# Shaping a Minibinder to a Bacterial DUF4268 Protein

The surface covered by this 67-residue minibinder is a patchwork of strands and loops on a bacterial DUF4268 domain-containing protein, where aromatic side chains mingle with lysines and arginines. All structures and effects on binding described here are computed, not measured.

Target: MTKQEKYPVYFQSLIDELREQHNFTNARRPGQGKPYYAFASGTTGIKYVAGFDSKGGQVYTALGIYSKDHEKNKAIFDALEERKSEIEGRFGMQLEWYRRDDIVRSSLGLWREGDIDSDEHALATIKAWHIENLLKFKAVFTSEIQRARETLQSF

Starting binder: DETVVLDRDSPEYREAFEAVREQPDGIPYVSQGPDEFFSYEWDGRRVTLTLDDPLDDPDSAADDDDQ

Computed backbone of the complex, before any changes:
């Protein structure tokens, strides 16, 4: 199988478990041959993402701030980052924070070793890692996103 | 719909070209971390990058209920 064929198989399996076992999503199908899938967060412009880095050897789970409004994205990012120590404490580990002033999008997330070309056992371990961290992102960030939005509205 | 055409002599071209070469069978999609999603076209001289928008995924967008 090619990577284009492997990605949909992987993400279909991930989506199905997140929907059926965790009530995390109502999604039913992956995108076409993409190395990532972006799950709804309940807030327009913000997604929880599971993906593979195209250089290989790395996978990520992230919160993405993806509206087309550069200033809005950075304001949301900054409001979250003001609470970085508390957020990381609740999450249970340090996160990587990518403001990316050079582009419209911002994100924060985690990396681990992994590749879509891995064997079935390694892919099951990657899937478990994606599920664990997606659930943590939702558990921690649902309230933090709401707080960030309220902070921006008060000014 | 942001499209960037990279010249062969640019540093950005080399990064994009290496990402395309790492994709078997000329796969048209790349992620370079959680901020950068692209589709690619390669014509032998130039790489055309088109920004892939995670907000436009039909199944993912169906779950978004922000009011």
């Amino acid at each position: 199988m090619t990577k284009q064929e492997k990605y949909p198989v992987y993400f279909q399996s991930l989506i199905d478990e997140l929907r059926e076992q965790h009530n995390f999503t109502n999604a039913r199908r992956p995108g076409q041959g993409k190395p990532y899938y972006a799950f709804a967060s309940g807030t327009t412009g913000i997604k929880y993402v599971a993906g593979f880095d195209s250089k290989g050897g790395q996978v990520y789970t992230a919160l993405g701030i993806y509206s087309k409004d550069h200033e809005k994205n950075k304001a949301i990012f900054d409001a979250l980052e003001e609470r970085k120590s508390e957020i990381e404490g609740r999450f249970g580990m340090q996160l990587e924070w990518y403001r990316r002033d050079d582009i419209v999008r911002s994100s924060l997330g985690l990396w681990r070793e992994g590749d879509i070309d891995s064997d079935e056992h390694a892919l099951a371990t990657i899937k478990a890692w994606h599920i664990e961290n997606l659930l943590k992102f939702k558990a921690v960030f649902t309230s933090e996103i709401q707080r960030a939005r309220e902070t921006l509205q008060s000014f | 719909d942001e499209t960037v055409v990279l010249d062969r002599d640019s540093p950005e071209y080399r990064e994009a070209f290496e990402a395309v070469r790492e994709q078997p069978d000329g796969i048209p999609y790349v992620s370079q971390g959680p901020d950068e999603f692209f589709s690619y076209e390669w014509d032998g001289r130039r790489v055309t990058l088109t920004l892939d928008d995670p907000l436009d995924d039909p199944d993912s967008a169906a779950d978004d209920d922000d009011q």

## Design 1: V30G

V30G, compared with the starting binder, is predicted to reduce affinity sharply. Binder V30 lies in a strand and rests against target S54, but the glycine variant cannot be placed reliably. Glycine removes the side chain and may loosen the strand. The change is dropped.

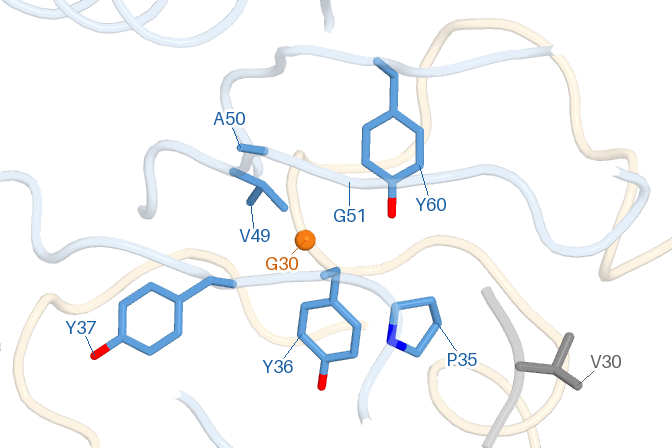
V30G laid onto the earlier pose near target Y36, Y37 and Y60, with the old side chain gray, the new residue orange and the target blue. Each close-up shows one of several predicted models, with close polar atoms joined by dashes; the discussion ignores those that don't recur across predictions.

## Design 2: E36Q

Introduced into the binder, E36Q leaves predicted affinity about the same. The glutamate's salt bridge to target R100 gives way to glutamine packing against target I103, and binder D35 loses a hydrogen bond to the backbone of target S107. The charge at this strand position appears dispensable, but the change is not kept.

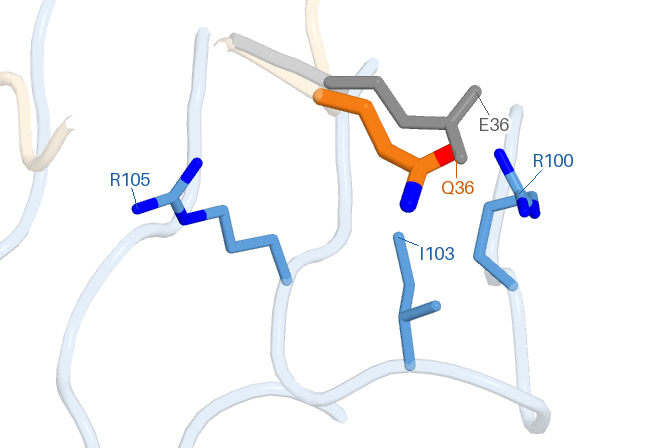
E36Q with target R100, I103 and R105.

## Design 3: Q23F, D35H, D53F and D65N

The modelled effect of Q23F, D35H, D53F and D65N is a large reduction in binding, with no dependable pose. Binder Q23 and D65 only graze the target, whereas binder D35 and D53 form salt bridges with target R100 and K68. Losing those pairs may matter, but no single change can be blamed. All are discarded.

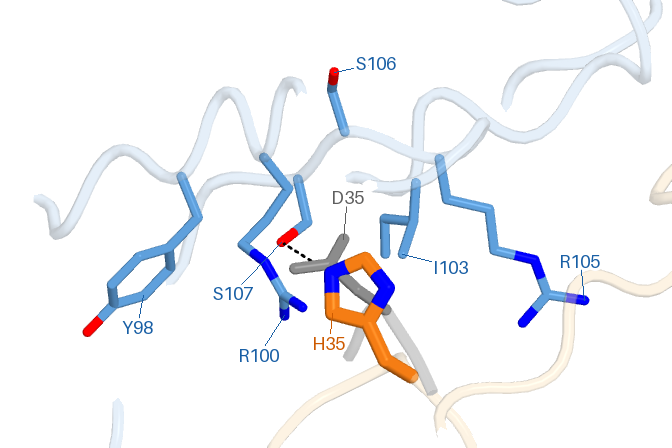
D35H with target R100, R105 and S107.

## Design 4: P34K

Relative to the starting design, P34K makes a much poorer predicted binder, whose position is uncertain. The binder's loop proline nestles among target Y60, A62, Y98, S107 and W111. This largely aromatic pocket probably suits a compact ring better than a long, charged chain. Proline stays.

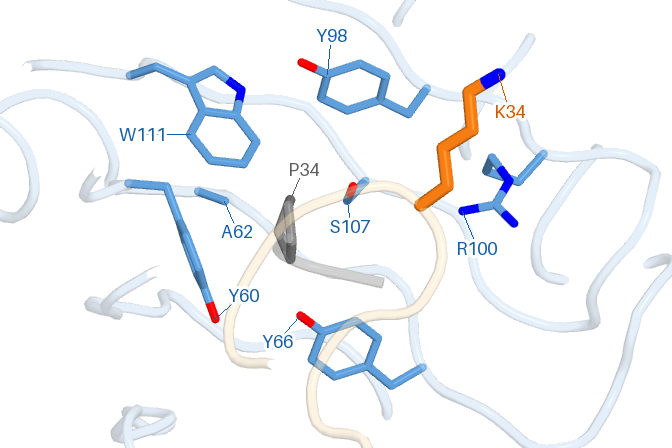
P34K laid onto the earlier pose among target Y60, Y98 and W111.

## Design 5: Y29M, P34T, S60F and D66S

With Y29M, P34T, S60F and D66S, the computed grip is far looser, and no convincing complex emerges. The set replaces the pocket proline along with binder Y29, which lies against target K34, binder S60, which hydrogen-bonds to target Y37 and K47, and binder D66, which reaches target T44 and R149. Any of these could contribute, and none is kept.

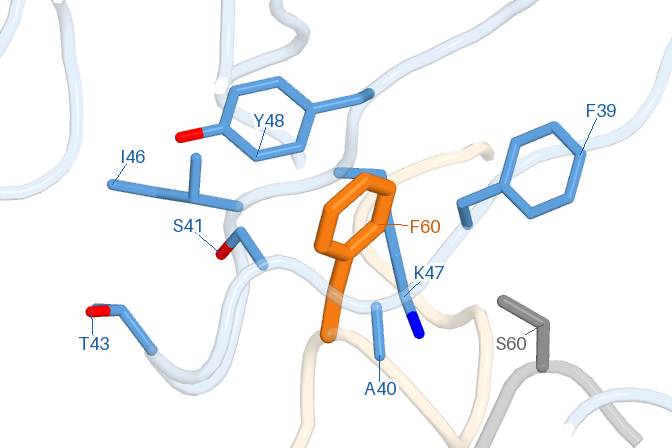
S60F laid onto the earlier pose near target F39, A40 and K47.

## Design 6: P28Y, D35T, E36Q and D52L

Together, P28Y, D35T, E36Q and D52L are predicted to enhance affinity. Binder Y28 packs against target Q4, which proline scarcely reached, and the backbone of binder I27 gains a hydrogen bond there. Binder T35 trades a salt bridge for packing against target R100, I103, R105 and S106, while still hydrogen-bonding to target S107. Binder Q36 hydrogen-bonds to target R105. Binder L52 gives up the links to target K34 and Y36 but retains a backbone bond to target R105.

Closer packing may outweigh the lost charge pairs, although the credit cannot be divided, and E36Q alone was neutral. This becomes the best design so far.

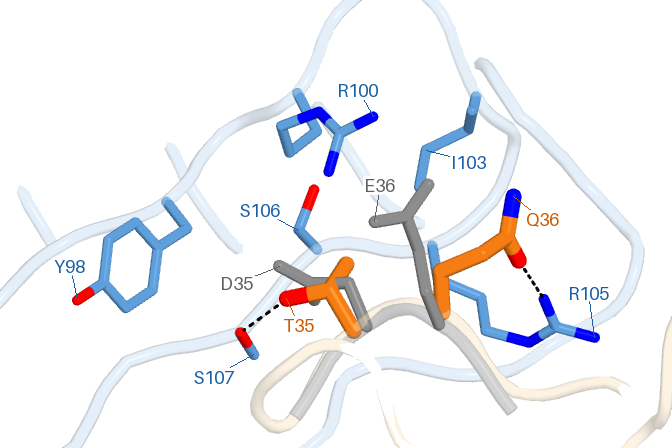
D35T and E36Q with target R100, I103, R105 and S107.

## Design 7: Q32L

Introduced into the best design so far, Q32L conserves predicted affinity. The binder's glutamine only brushes target D53, while leucine leans on target K55. Nearby, binder T35 exchanges some packing for hydrogen bonds. The shifts seem to balance, and glutamine is retained.

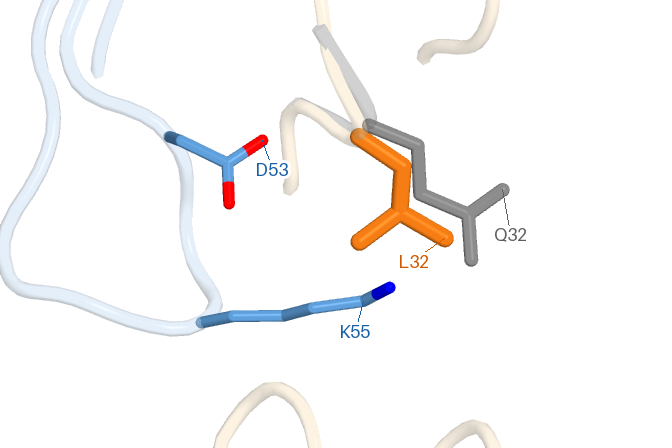
Q32L with target D53 and K55.

## Design 8: G33H

The computed effect of G33H is a severe loss of binding, leaving no trustworthy pose. Binder G33, just before the pocket proline, hydrogen-bonds through its backbone to target D53 and Y60. A side chain here probably crowds the target or distorts the loop. Glycine stays.

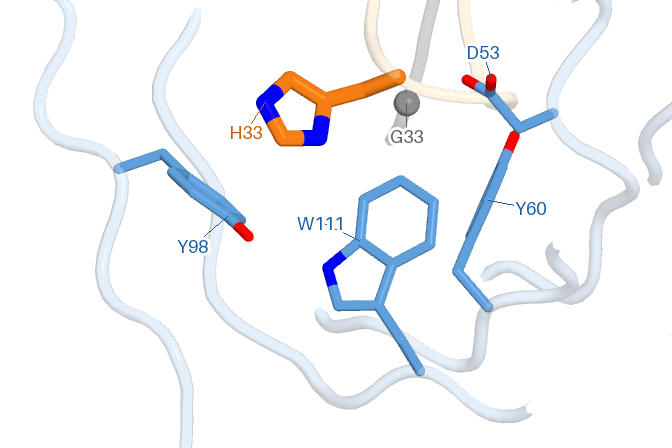
G33H laid onto the earlier pose near target D53, Y60, Y98 and W111.

## Design 9: R45T

Relative to the best design so far, R45T makes a better predicted binder. Neither residue at this loop position touches the target consistently. Elsewhere, binder D59 gains a salt bridge to target R29 and binder T35 a backbone bond to target R105, while binder I27 and L52 lose backbone bonds. These contacts do not clearly explain the gain. R45T is carried forward.

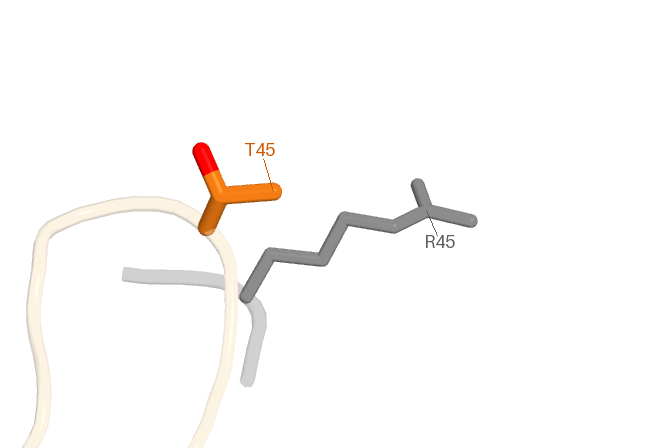
R45T, with the old binder laid onto the new pose and no target residue close enough to draw.

## Design 10: L55Y

The L55Y variant's modelled grip is looser than before. The binder's loop leucine fits against target G45, K47 and Y66. Tyrosine keeps these neighbors and adds target T44, while binder D59 switches its salt bridge from target R29 to K34. The larger ring may displace the loop, so wider contact need not mean better fit. Leucine stays.

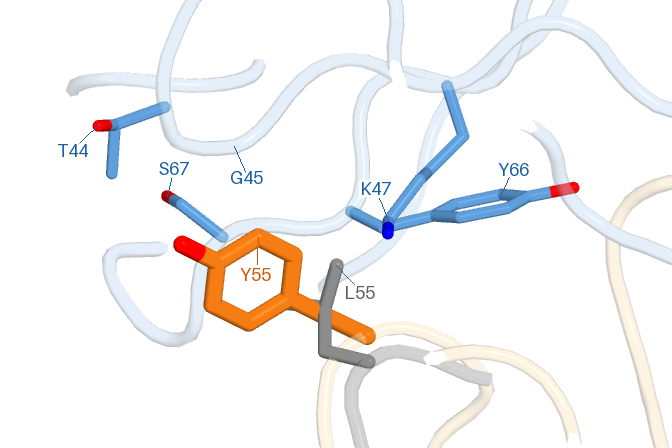
L55Y with target T44, G45, K47 and Y66.

## Design 11: S31Y

S31Y, compared with the best design so far, is predicted to reduce affinity greatly, and its placement is unresolved. Binder S31 pairs its strand backbone with target S54 and hydrogen-bonds to target Y60. Such a close approach probably leaves no room for an aromatic ring. The change is dropped.

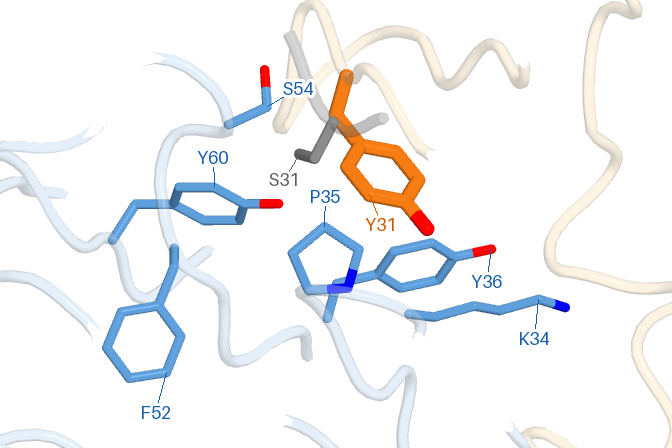
S31Y laid onto the earlier pose near target F52, S54 and Y60.

## Design 12: L49K

Introduced into the binder, L49K improves predicted affinity. Neither side chain at this strand position has a lasting target contact, so the effect is presumably indirect. Binder Q23 and I27 gain hydrogen bonds to target Q4, and binder L52 recovers its backbone bond to target R105, while binder V30, T35 and Q36 lose contacts. This is now the best design so far.

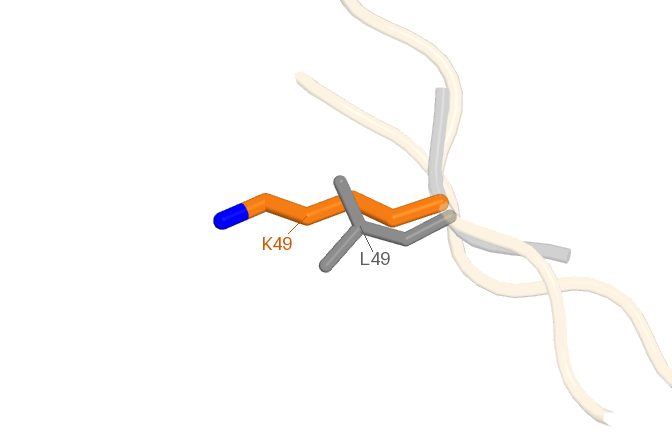
L49K, with no target residue close enough to draw.

## Design 13: D65L

The predicted effect of D65L on binding is neutral. Near the binder's end, aspartate skims target G42 and T44, and leucine finds no steady partner. A new salt bridge between binder D56 and target K68 brings no evident benefit. The change is not kept.

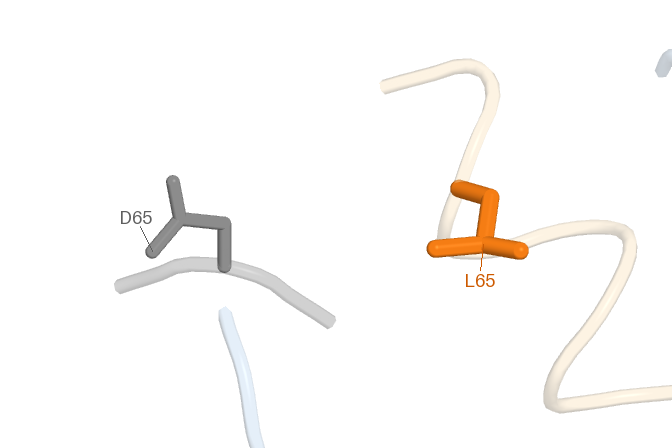
D65L, with the old binder laid onto the new pose and no target residue close enough to draw.

## Design 14: D63H

Relative to the best design so far, D63H makes an equivalent binder in the model. The binder's aspartate makes only glancing contact with target T25, N26 and A40, while histidine settles against target N26. This packing from the tail seems to add little, and aspartate remains.

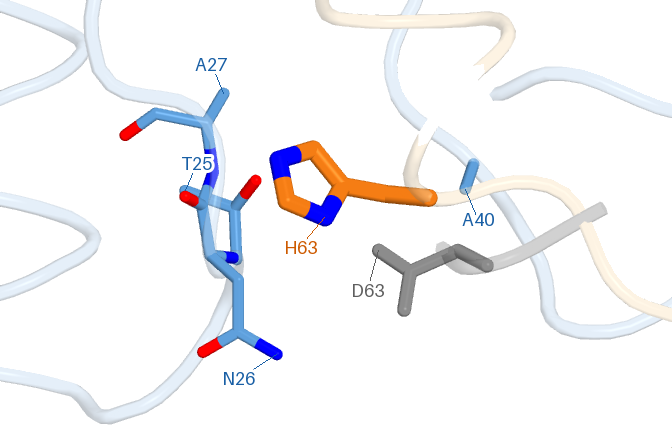
D63H with target T25, N26 and A40.

## Design 15: Q23N, G33P, T35D and D66E

With Q23N, G33P, T35D and D66E, the predicted grip is much looser. Binder N23 preserves the bond to target Q4, binder D35 restores the salt bridge to target R100, and binder E66 hardly reaches target T44. Binder P33 packs against target D53, Y60 and W111 but lacks glycine's backbone bonds, and binder P34 loses contact with target Y60, A62 and W111. The new proline may dislodge its neighbor, though this change is not tested alone. The set is discarded.

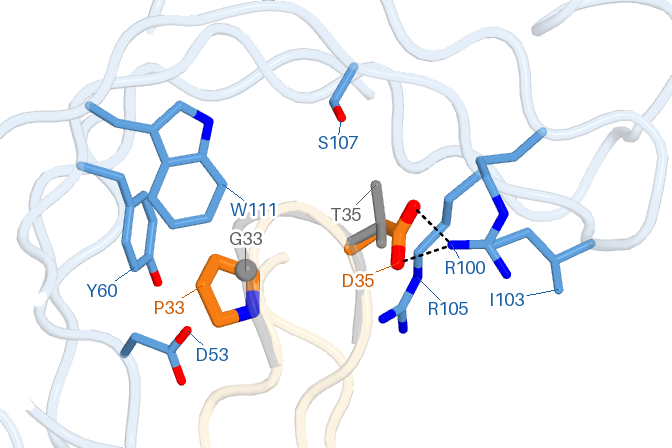
T35D and G33P with target D53, Y60, R100 and W111.

## Design 16: D65E

D65E is predicted to preserve affinity. Like the binder's aspartate, glutamate merely grazes target G42, consistent with a position that contributes little. The change is not kept.

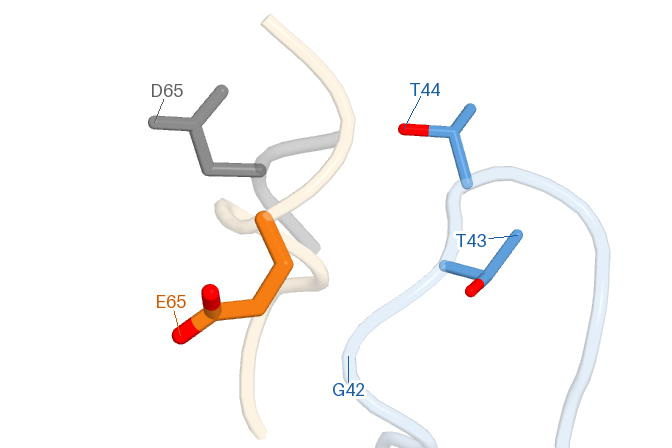
D65E with target G42, T43 and T44.

## What the target favors

Design 12 is the overall best, carrying P28Y, D35T, E36Q, R45T, L49K and D52L. Its interface is confidently modelled, and its predicted binding is far better than at the start.

Final binder: DETVVLDRDSPEYREAFEAVREQPDGIYYVSQGPTQFFSYEWDGTRVTKTLLDPLDDPDSAADDDDQ

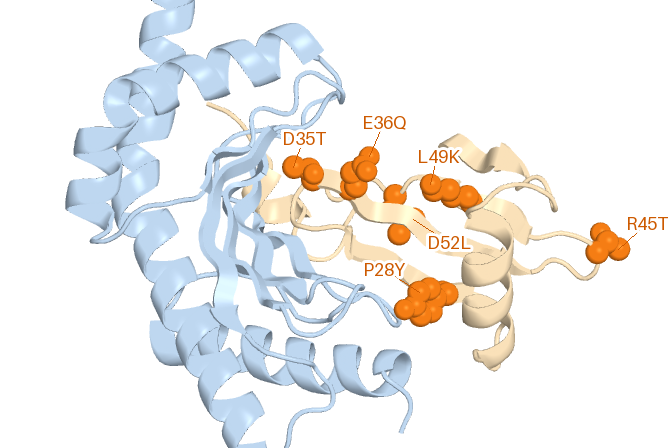
The final complex, with the target pale blue, the binder pale orange and side chains that differ from the start as orange spheres.

The predictions favor a closely fitted strand and loop: binder V30 rather than glycine, a small polar S31 against target S54 and Y60, G33 with its backbone free to bond, and P34 in the pocket lined by target Y60, Y98 and W111. Binder F37 adds aromatic packing against target Y36 and Y66, and position 55 prefers leucine to tyrosine.

Around this core, neutral polar residues at binder positions 35 and 36 serve beside target R100, I103 and R105, while binder D53 and D64 pair with target K68 and K47. Binder positions 32, 63 and 65 tolerate the single changes tried, and positions 45 and 49 can help without steady contact. Above all, the predictions argue against bulk at binder positions 31 and 33 and against replacing the pocket proline with a long, charged side chain.